A minibinder against a peptidase A2 domain-containing protein from a Thermoplasmata archaeon

Target sequence: MKIQLTVEELHGGLKPFASFLCKFPKQHKLFPINAFIDTGSPWTSISAAQLLKKNIPVNSVIDKNDWKKVHLGGCAHKAHPIKEPIEFIFKTEDNKMIRLNPPRVYVYLPMNSDKASKSASYSLPSIIGVDSLIYCDIALYFRPSKQIAWFELQDE

Starting binder sequence: SNMKMIENILKEMREVVVEYTRKVKEVIRAGDKNAKKEVKRLISQAELFLDLLQPSLEETKAQ

Modelled complex:
């Protein structure tokens, strides 16, 4: 079973991206997002900028005191786990609906209140990390020379 | 509530239609192959929203 991905430029390199619906059941929100598939990231995250664009106050979905320091893109961030189970909903190549439940989803917020910290965190894309690939048993096919990418899944 | 989710889905579908209209204009104006791919993606999003809307409506009727 295949989910088509796109290949897009990010920070001077071709990267695979997924387009899917993200469901926040307690917020009564379901919205499209675009996420970078990053095999170098252990964790999965939703962009704080995309949450704000969809009128989801970040403070309504995280505990401000529950975070860990992470480095990403040369900057430190506060990685807050989202307090509710998140569902990712994909359309397969053969037009079926697939629901995936990542084991944990983070929001990365600024470490400090200065402009550089805010810019670093709010410019991050949403990321599907290795944790979701392992938990959901997803194989990534990525051929950047031909700008081709897809997820391969087994039926469950 | 189910009603809040239905209202959200309808709002998101309206945004998909707006973006679809803009991308179709780009395809017509320039024949842009990337815009054609974006049109296909937007259609797929709309289909997912419709598929998810049906269960929400059925739950509302059961009340």
């Amino acid at each position: 079973m295949k989910i088509q991905l796109t290949v897009e430029e990010l920070h001077g390199g071709l990267k695979p991206f997924a387009s899917f619906l993200c469901k926040f059941p307690k917020q009564h929100k379901l919205f499209p997002i675009n996420a970078f598939i990053d095999t170098g990231s252990p964790w999965t995250s939703i962009s704080a900028a995309q949450l704000l664009k969809k009128n989801i106050p970040v403070n309504s979905v995280i505990d401000k005191n529950d975070w860990k320091k992470v480095h990403l893109g040369g900057c430190a961030h506060k990685a807050h786990p989202i307090k509710e189970p998140i569902e990712f909903i994909f359309k397969t190549e053969d037009n079926k609906m697939i629901r995936l439940n990542p084991p944990r989803v983070y929001v990365y917020l600024p470490m400090n209140s200065d402009k550089a910290s805010k810019s670093a965190s709010y410019s991050l894309p949403s990321i599907i990390g290795v944790d979701s690939l392992i938990y959901c048993d997803i194989a990534l096919y990525f051929r950047p020379s031909k700008q081709i990418a897809w997820f391969e899944l087994q039926d469950e | 509530s189910n009603m809040k989710m239905i209202e959200n889905i309808l709002k998101e579908m309206r945004e998909v239609v707006v973006e679809y209209t803009r991308k179709v204009k780009e395809v017509i104006r320039a024949g842009d192959k990337n815009a054609k791919k974006e049109v296909k993606r937007l259609i797929s999003q709309a289909e997912l929203f419709l598929d998810l809307l049906q269960p929400s409506l059925e739950e509302t009727k059961a009340q």

All structures and effects on binding described here were computed, and none was measured.

1. Swapping the binder's Ser44 to Arg and Leu48 to Val appeared highly detrimental to predicted binding. In the parent, Leu48 on the second helix had nestled among target Leu21, Phe90, Lys91 and Met97, while Ser44 only grazed Lys91. The mutant could not be placed reliably on the target. Valine's shorter reach may have hurt, as may an arginine near a lysine, but the two were not separated.

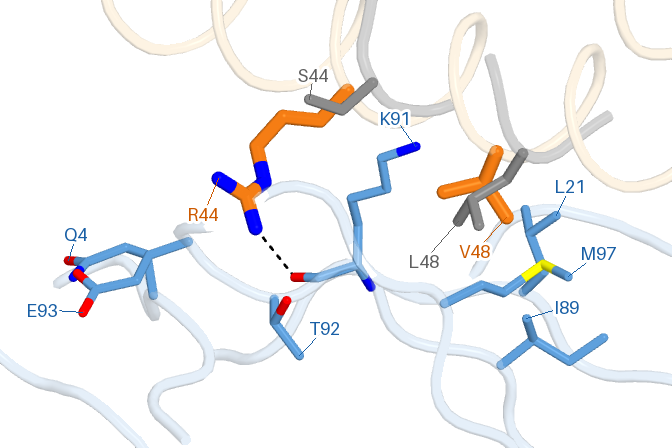
Leu48 to Val and Ser44 to Arg near target Leu21, Lys91 and Met97, with old side chains gray, new ones orange and target residues blue. Dashes in these pictures mark polar contacts in a single prediction; the text goes by what most predictions agree on, which may be fewer bonds.

2. The predicted effect on affinity of Leu52 to Trp was strongly detrimental. This second-helix leucine had rested against target Leu30, Ile89 and Met97, and no dependable binding mode emerged with tryptophan. The indole preserved hydrophobic character but was probably too bulky for the space.

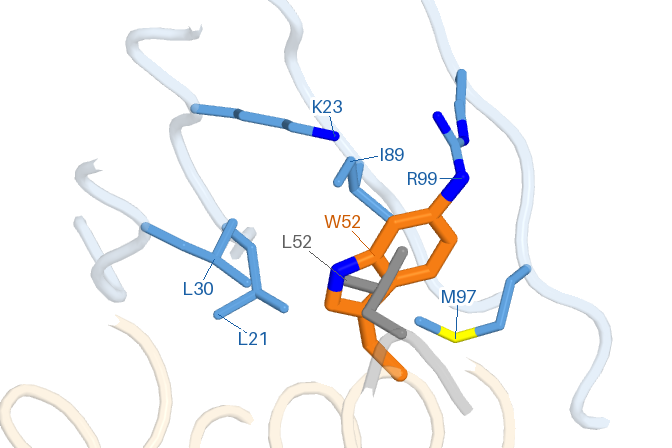
Leu52 to Trp among target Leu21, Leu30, Ile89 and Met97.

3. Given Lys4 to Ala and Glu15 to Pro, both in the first helix, the binder was expected to bind far worse. Lys4 had leaned on target His28, and Glu15 had formed a salt bridge with target Lys54. The mutant's position was uncertain. Besides removing those side chains, the swaps may have distorted the helix, since proline lacks the amide hydrogen needed for a helical hydrogen bond.

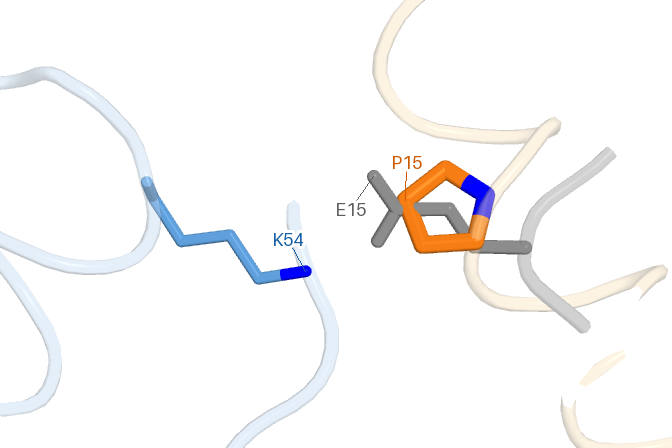
Glu15 to Pro, laid onto the parent's pose, beside target Lys54.

4. Gln45 to Leu with Leu48 to Lys appeared very damaging to modelled binding. On the second helix, Gln45 had hydrogen-bonded to target Ser19 and touched Pro32, while Leu48 occupied a largely nonpolar patch. No convincing complex was obtained. The pair removed a hydrogen-bonding group and put a charge in hydrophobic surroundings, and either could have been costly.

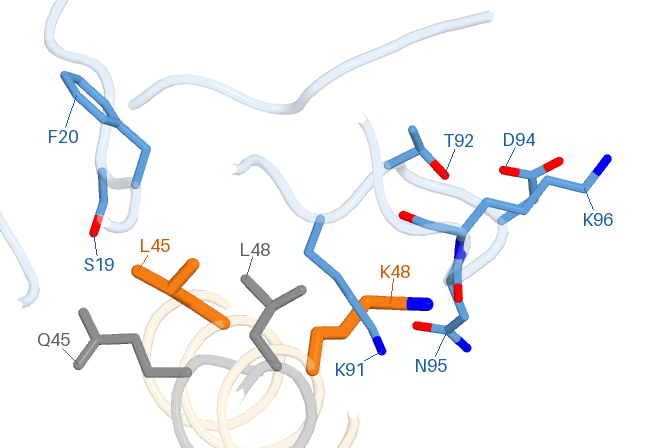
Gln45 to Leu and Leu48 to Lys, laid onto the parent's pose, near target Ser19, Phe20 and Lys91.

5. For Leu52 to Lys, the computed effect on affinity was a large loss. The leucine's contacts with target Leu30, Ile89 and Met97 gave way to an ill-defined arrangement. Together with the tryptophan result, this suggested that the site preferred a side chain both nonpolar and moderate in size.

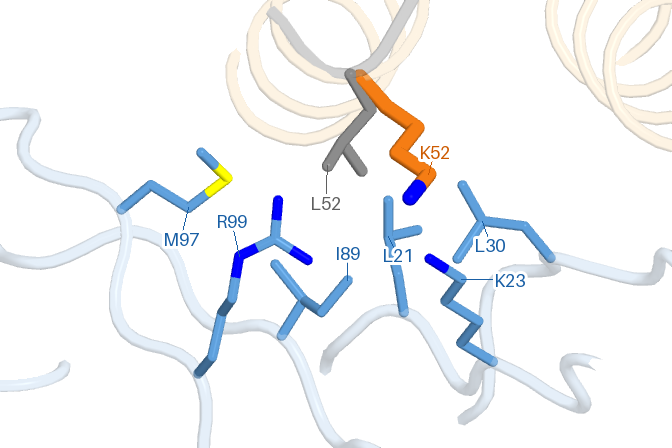
Leu52 to Lys, overlaid on the parent's pose, with target Leu30, Ile89 and Met97.

6. With Ser1 to Val and Glu12 to Gln, the binder was predicted to hold the target much less well. The terminal Ser1 had made a backbone hydrogen bond to target His28. Glu12, in the first helix, had lain against target Phe31 and Lys54 and paired with the lysine's charge. Glutamine cannot form that salt bridge, but with two swaps and no trustworthy structure the cause stayed open.

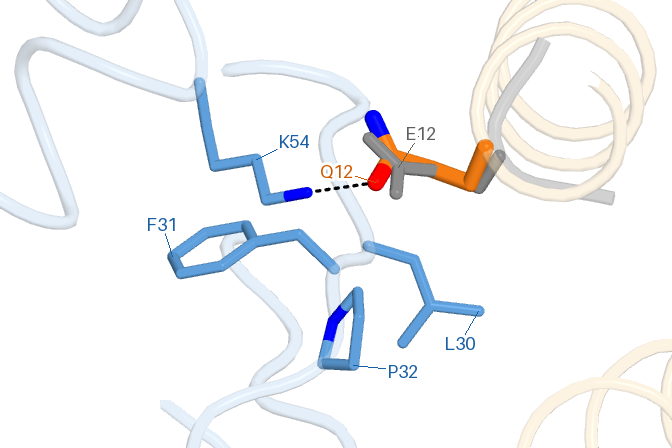
Glu12 to Gln beside target Phe31 and Lys54.

7. Glu12 to Gly alone appeared severely detrimental to predicted binding. Glycine left no side chain to meet target Phe31 and Lys54, and the mutant found no settled placement. Lost packing and a more flexible helix were both plausible reasons.

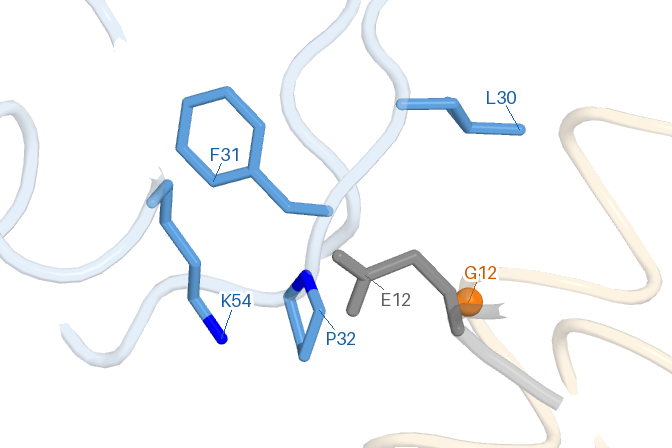
Glu12 to Gly with target Leu30, Phe31, Pro32 and Lys54.

8. The expected effect on affinity of Ser1 to Tyr and Ser44 to Trp was detrimental. The serines had contributed only the backbone bond to target His28 and a glancing contact with Lys91. Large aromatic rings may have crowded these spots, although the mutant's geometry was too uncertain to show it.

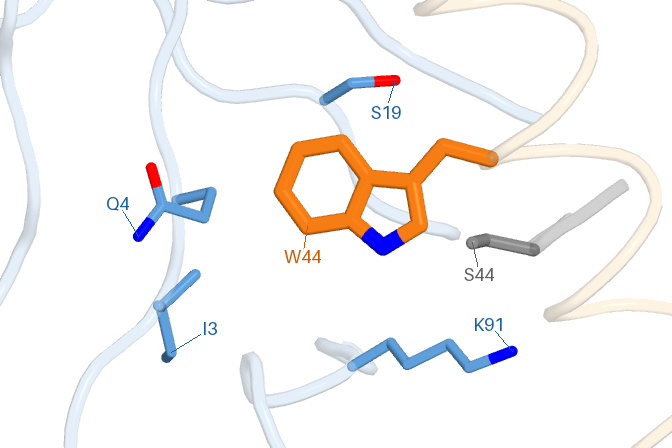
Ser44 to Trp near target Gln4, Ser19 and Lys91.

9. A binder carrying Met5 to Ile and Asn8 to Ser was predicted to bind far more weakly. From the first helix, Met5 had stretched across target Lys23, His28 and Lys29, while Asn8 touched Lys29 and hydrogen-bonded to the backbone of Leu30. New contacts could not be assigned. Both replacements were shorter and perhaps failed to reach this stretch of the target's sheet.

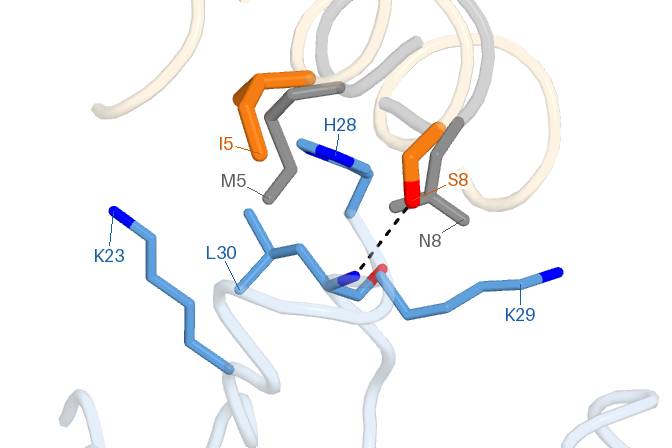
Met5 to Ile and Asn8 to Ser against target Lys23, His28, Lys29 and Leu30.

10. Glu15 to Asp with Glu47 to Asp appeared detrimental to computed binding. The glutamates, one on each helix, had formed salt bridges with target Lys54 and Lys91 respectively, and the mutant had no clear docking position. Aspartate keeps the charge, so its shorter reach or lower helix propensity was the likelier explanation.

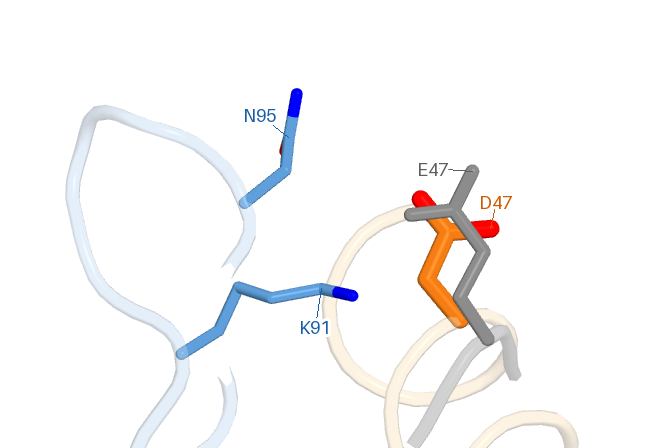
Glu47 to Asp near target Lys91 and Asn95.

11. The modelled effect on affinity of Met5 to Ala and Glu15 to Trp was sharply negative. Alanine removed most of the side chain that had covered target Lys23, His28 and Lys29, and tryptophan offered no charge to Lys54. The resulting complex was unreliable, and neither swap could be singled out.

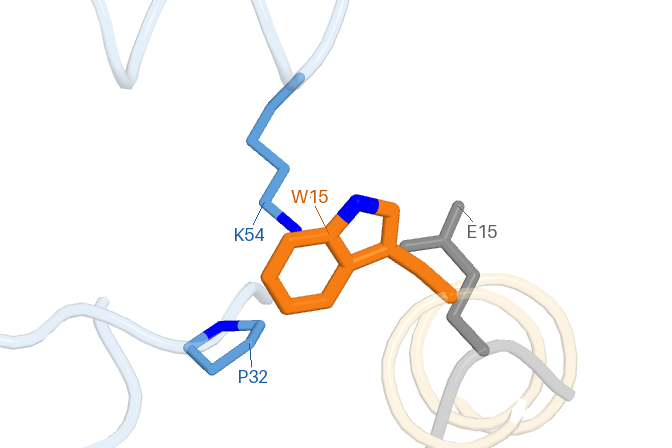
Glu15 to Trp beside target Pro32 and Lys54.

12. Given Phe49 to Tyr, the binder was expected to bind worse. This second-helix ring had sat among target Leu21, Leu30 and Pro32, whereas the mutant's placement was doubtful. The only addition was a hydroxyl, which suggested that these nonpolar surroundings accepted a polar group poorly.

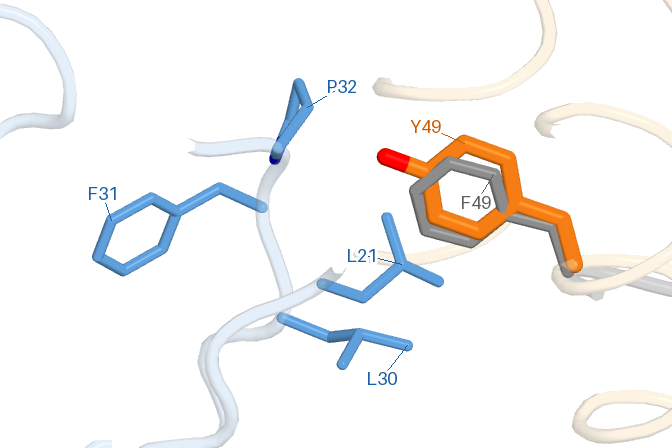
Phe49 to Tyr among target Leu21, Leu30 and Pro32.

13. Combining Lys4 to Ile with Phe49 to Tyr appeared greatly detrimental to predicted binding. Again no firm structure emerged. Because the loss exceeded that from tyrosine alone, replacing Lys4, which had lain against target His28, probably carried a further cost.

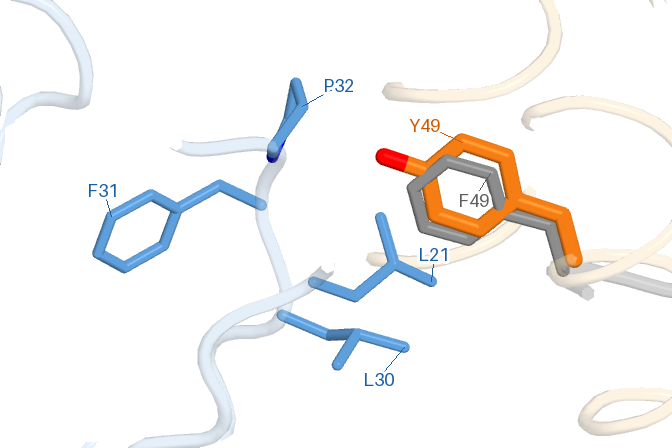
Phe49 to Tyr in the double mutant, with target Leu21, Leu30, Phe31 and Pro32.

14. The predicted effect on affinity of Glu12 to Leu was beneficial, and this mutant replaced the starting design as the parent. Leucine gave up the salt bridge to target Lys54 and spread over Leu30, Phe31 and Pro32, and the binder shifted. Its Arg41 gained a salt bridge with target Glu8, and its Leu48 and Phe49 met target Ser19. Binder Glu15 and Glu47 lost their bridges to Lys54 and Lys91, and binder Gln45 left Pro32. Hydrophobic packing, which glutamine and glycine could not match, may have combined with the new position to outweigh those losses.

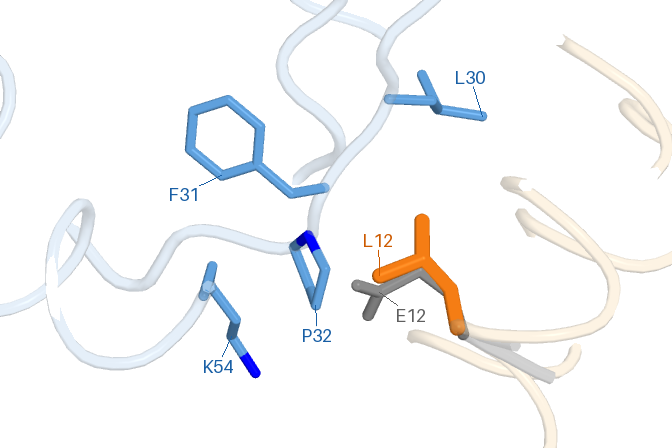
Glu12 to Leu with target Leu30, Phe31, Pro32 and Lys54.

15. With Met13 to Gln and Gln45 to Lys added, the binder was predicted to bind better, and both swaps were carried forward. Position 45 exchanged its hydrogen bond to target Ser19 for a salt bridge with Glu8 and a hydrogen bond to Asn34, partners well suited to a long, positively charged side chain. Position 13, in the first helix, made no lasting target contact before or after. The contacts pointed to the lysine, but an indirect contribution from Gln13 could not be excluded.

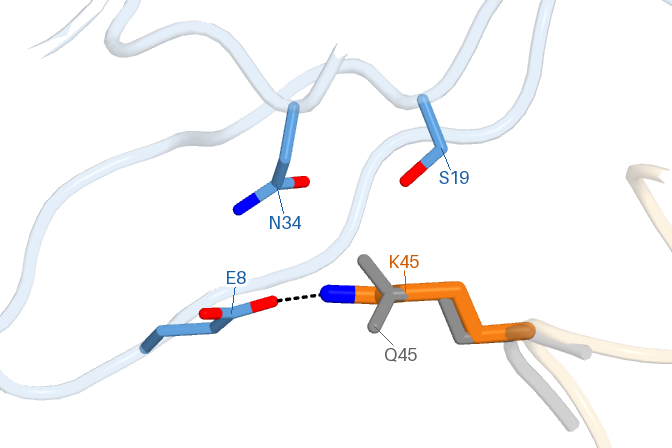
Gln45 to Lys with target Glu8, Ser19 and Asn34.

16. Leu48 to Tyr with Glu59 to Gln appeared detrimental to modelled binding, and the parent was kept. Leu48 by now touched only target Ser19, whereas tyrosine lay against both Ser19 and Lys91 and hydrogen-bonded to their backbones. Binder Phe49 also gained contact with target Leu21. However, the salt bridge from position 59, late in the second helix, to target Arg99 became a hydrogen bond. Binder Glu19 also lost its bridge to Lys53, and binder Lys45 its bond to Asn34. These polar losses may have outweighed the added contacts.

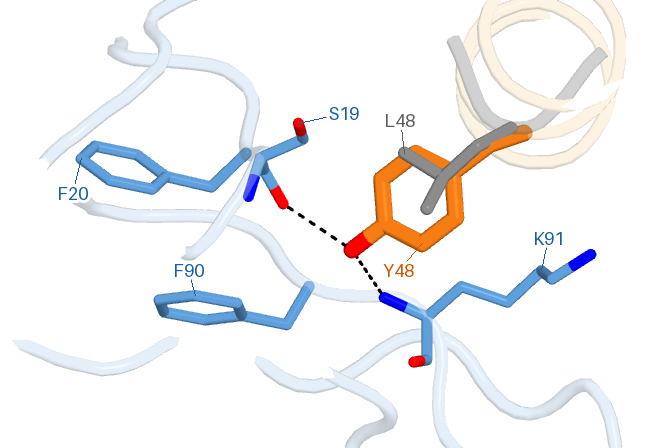
Leu48 to Tyr near target Ser19, Phe20, Phe90 and Lys91.

17. For Glu19 to Gln and Phe49 to Asp, the expected effect on affinity was heavily detrimental. Glu19 in the first helix had paired with target Lys53, and Phe49 had covered target Ser19, Phe20 and Pro32. The mutant yielded no credible complex. Poor tolerance of aspartate would have agreed with the earlier tyrosine result at position 49, though neutralizing Glu19 may also have mattered.

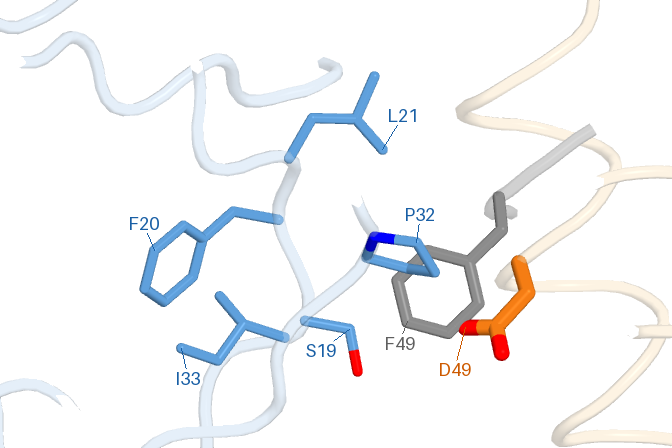
Phe49 to Asp among target Ser19, Phe20, Leu21 and Pro32.

18. Given Leu12 to Glu and Pro55 to Ala, the binder was predicted to bind far better, and both swaps were kept. Position 12 gave up target Leu30 and Pro32, retained Phe31 and recovered its packing and salt bridge with Lys54. Alanine touched target Met97 as proline had, while binder Asp51 lost a packing contact with Lys91. These contacts hardly explained so large a gain, especially as leucine had earlier outperformed glutamate. Removing proline may have steadied the second helix, but that swap was never tested alone.

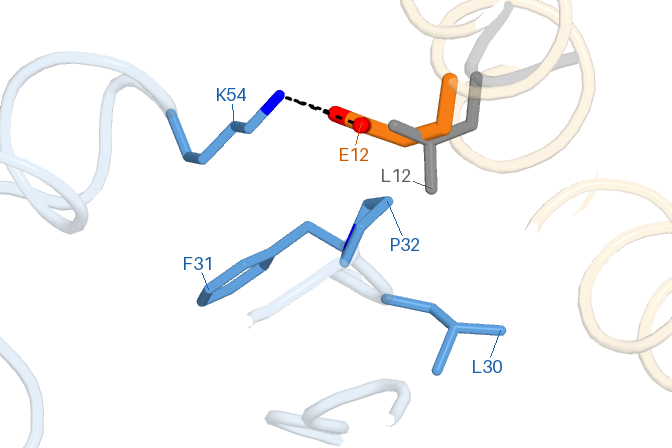
Leu12 to Glu with target Leu30, Phe31, Pro32 and Lys54.

This last mutant was the best design overall and was predicted to bind far better than the starting binder, with a confidently modelled interface. Its net changes were Met13 to Gln, Gln45 to Lys and Pro55 to Ala.

Final binder sequence: SNMKMIENILKEQREVVVEYTRKVKEVIRAGDKNAKKEVKRLISKAELFLDLLQASLEETKAQ

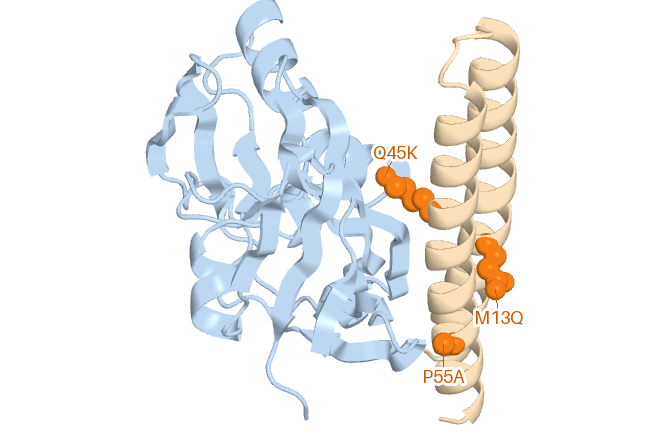
The final complex, with the target pale blue, the binder pale orange and the side chains that differ from the start as orange spheres.

The predictions favored a binder whose second helix laid a nonpolar face on the target's strands. In the final model, Leu48 met target Ser19, Phe49 covered Ser19, Phe20 and Pro32, and Leu52 sat among Leu21, Phe90, Lys91 and Met97. Binder Leu53 reached Leu21 and Leu30, and binder Ala55 touched Met97. Leucine was preferred at 52 and an unsubstituted phenyl ring at 49. Leucine also seemed best at 48, though it was only replaced in double mutants.

Along the first helix, the favored design kept Ser1, Lys4, Met5, Asn8 and Ile9 against target His28 to Leu30, with the asparagine bonding to the target's backbone. Position 12 called for a side chain able to lie on target Phe31 and add something more, either leucine's wider packing or glutamate's bridge to Lys54. Complementary charges completed the interface, pairing binder Glu15, Lys45, Asp51 and Glu59 with target Lys54, Glu8, Lys91 and Arg99 respectively.

The predictions disfavored extra bulk or positive charge at binder position 52, polar groups at 49 and glycine at 12. On the weaker evidence of paired swaps, they also argued against proline within either helix and against shortening the side chains at positions 5, 8 and 15.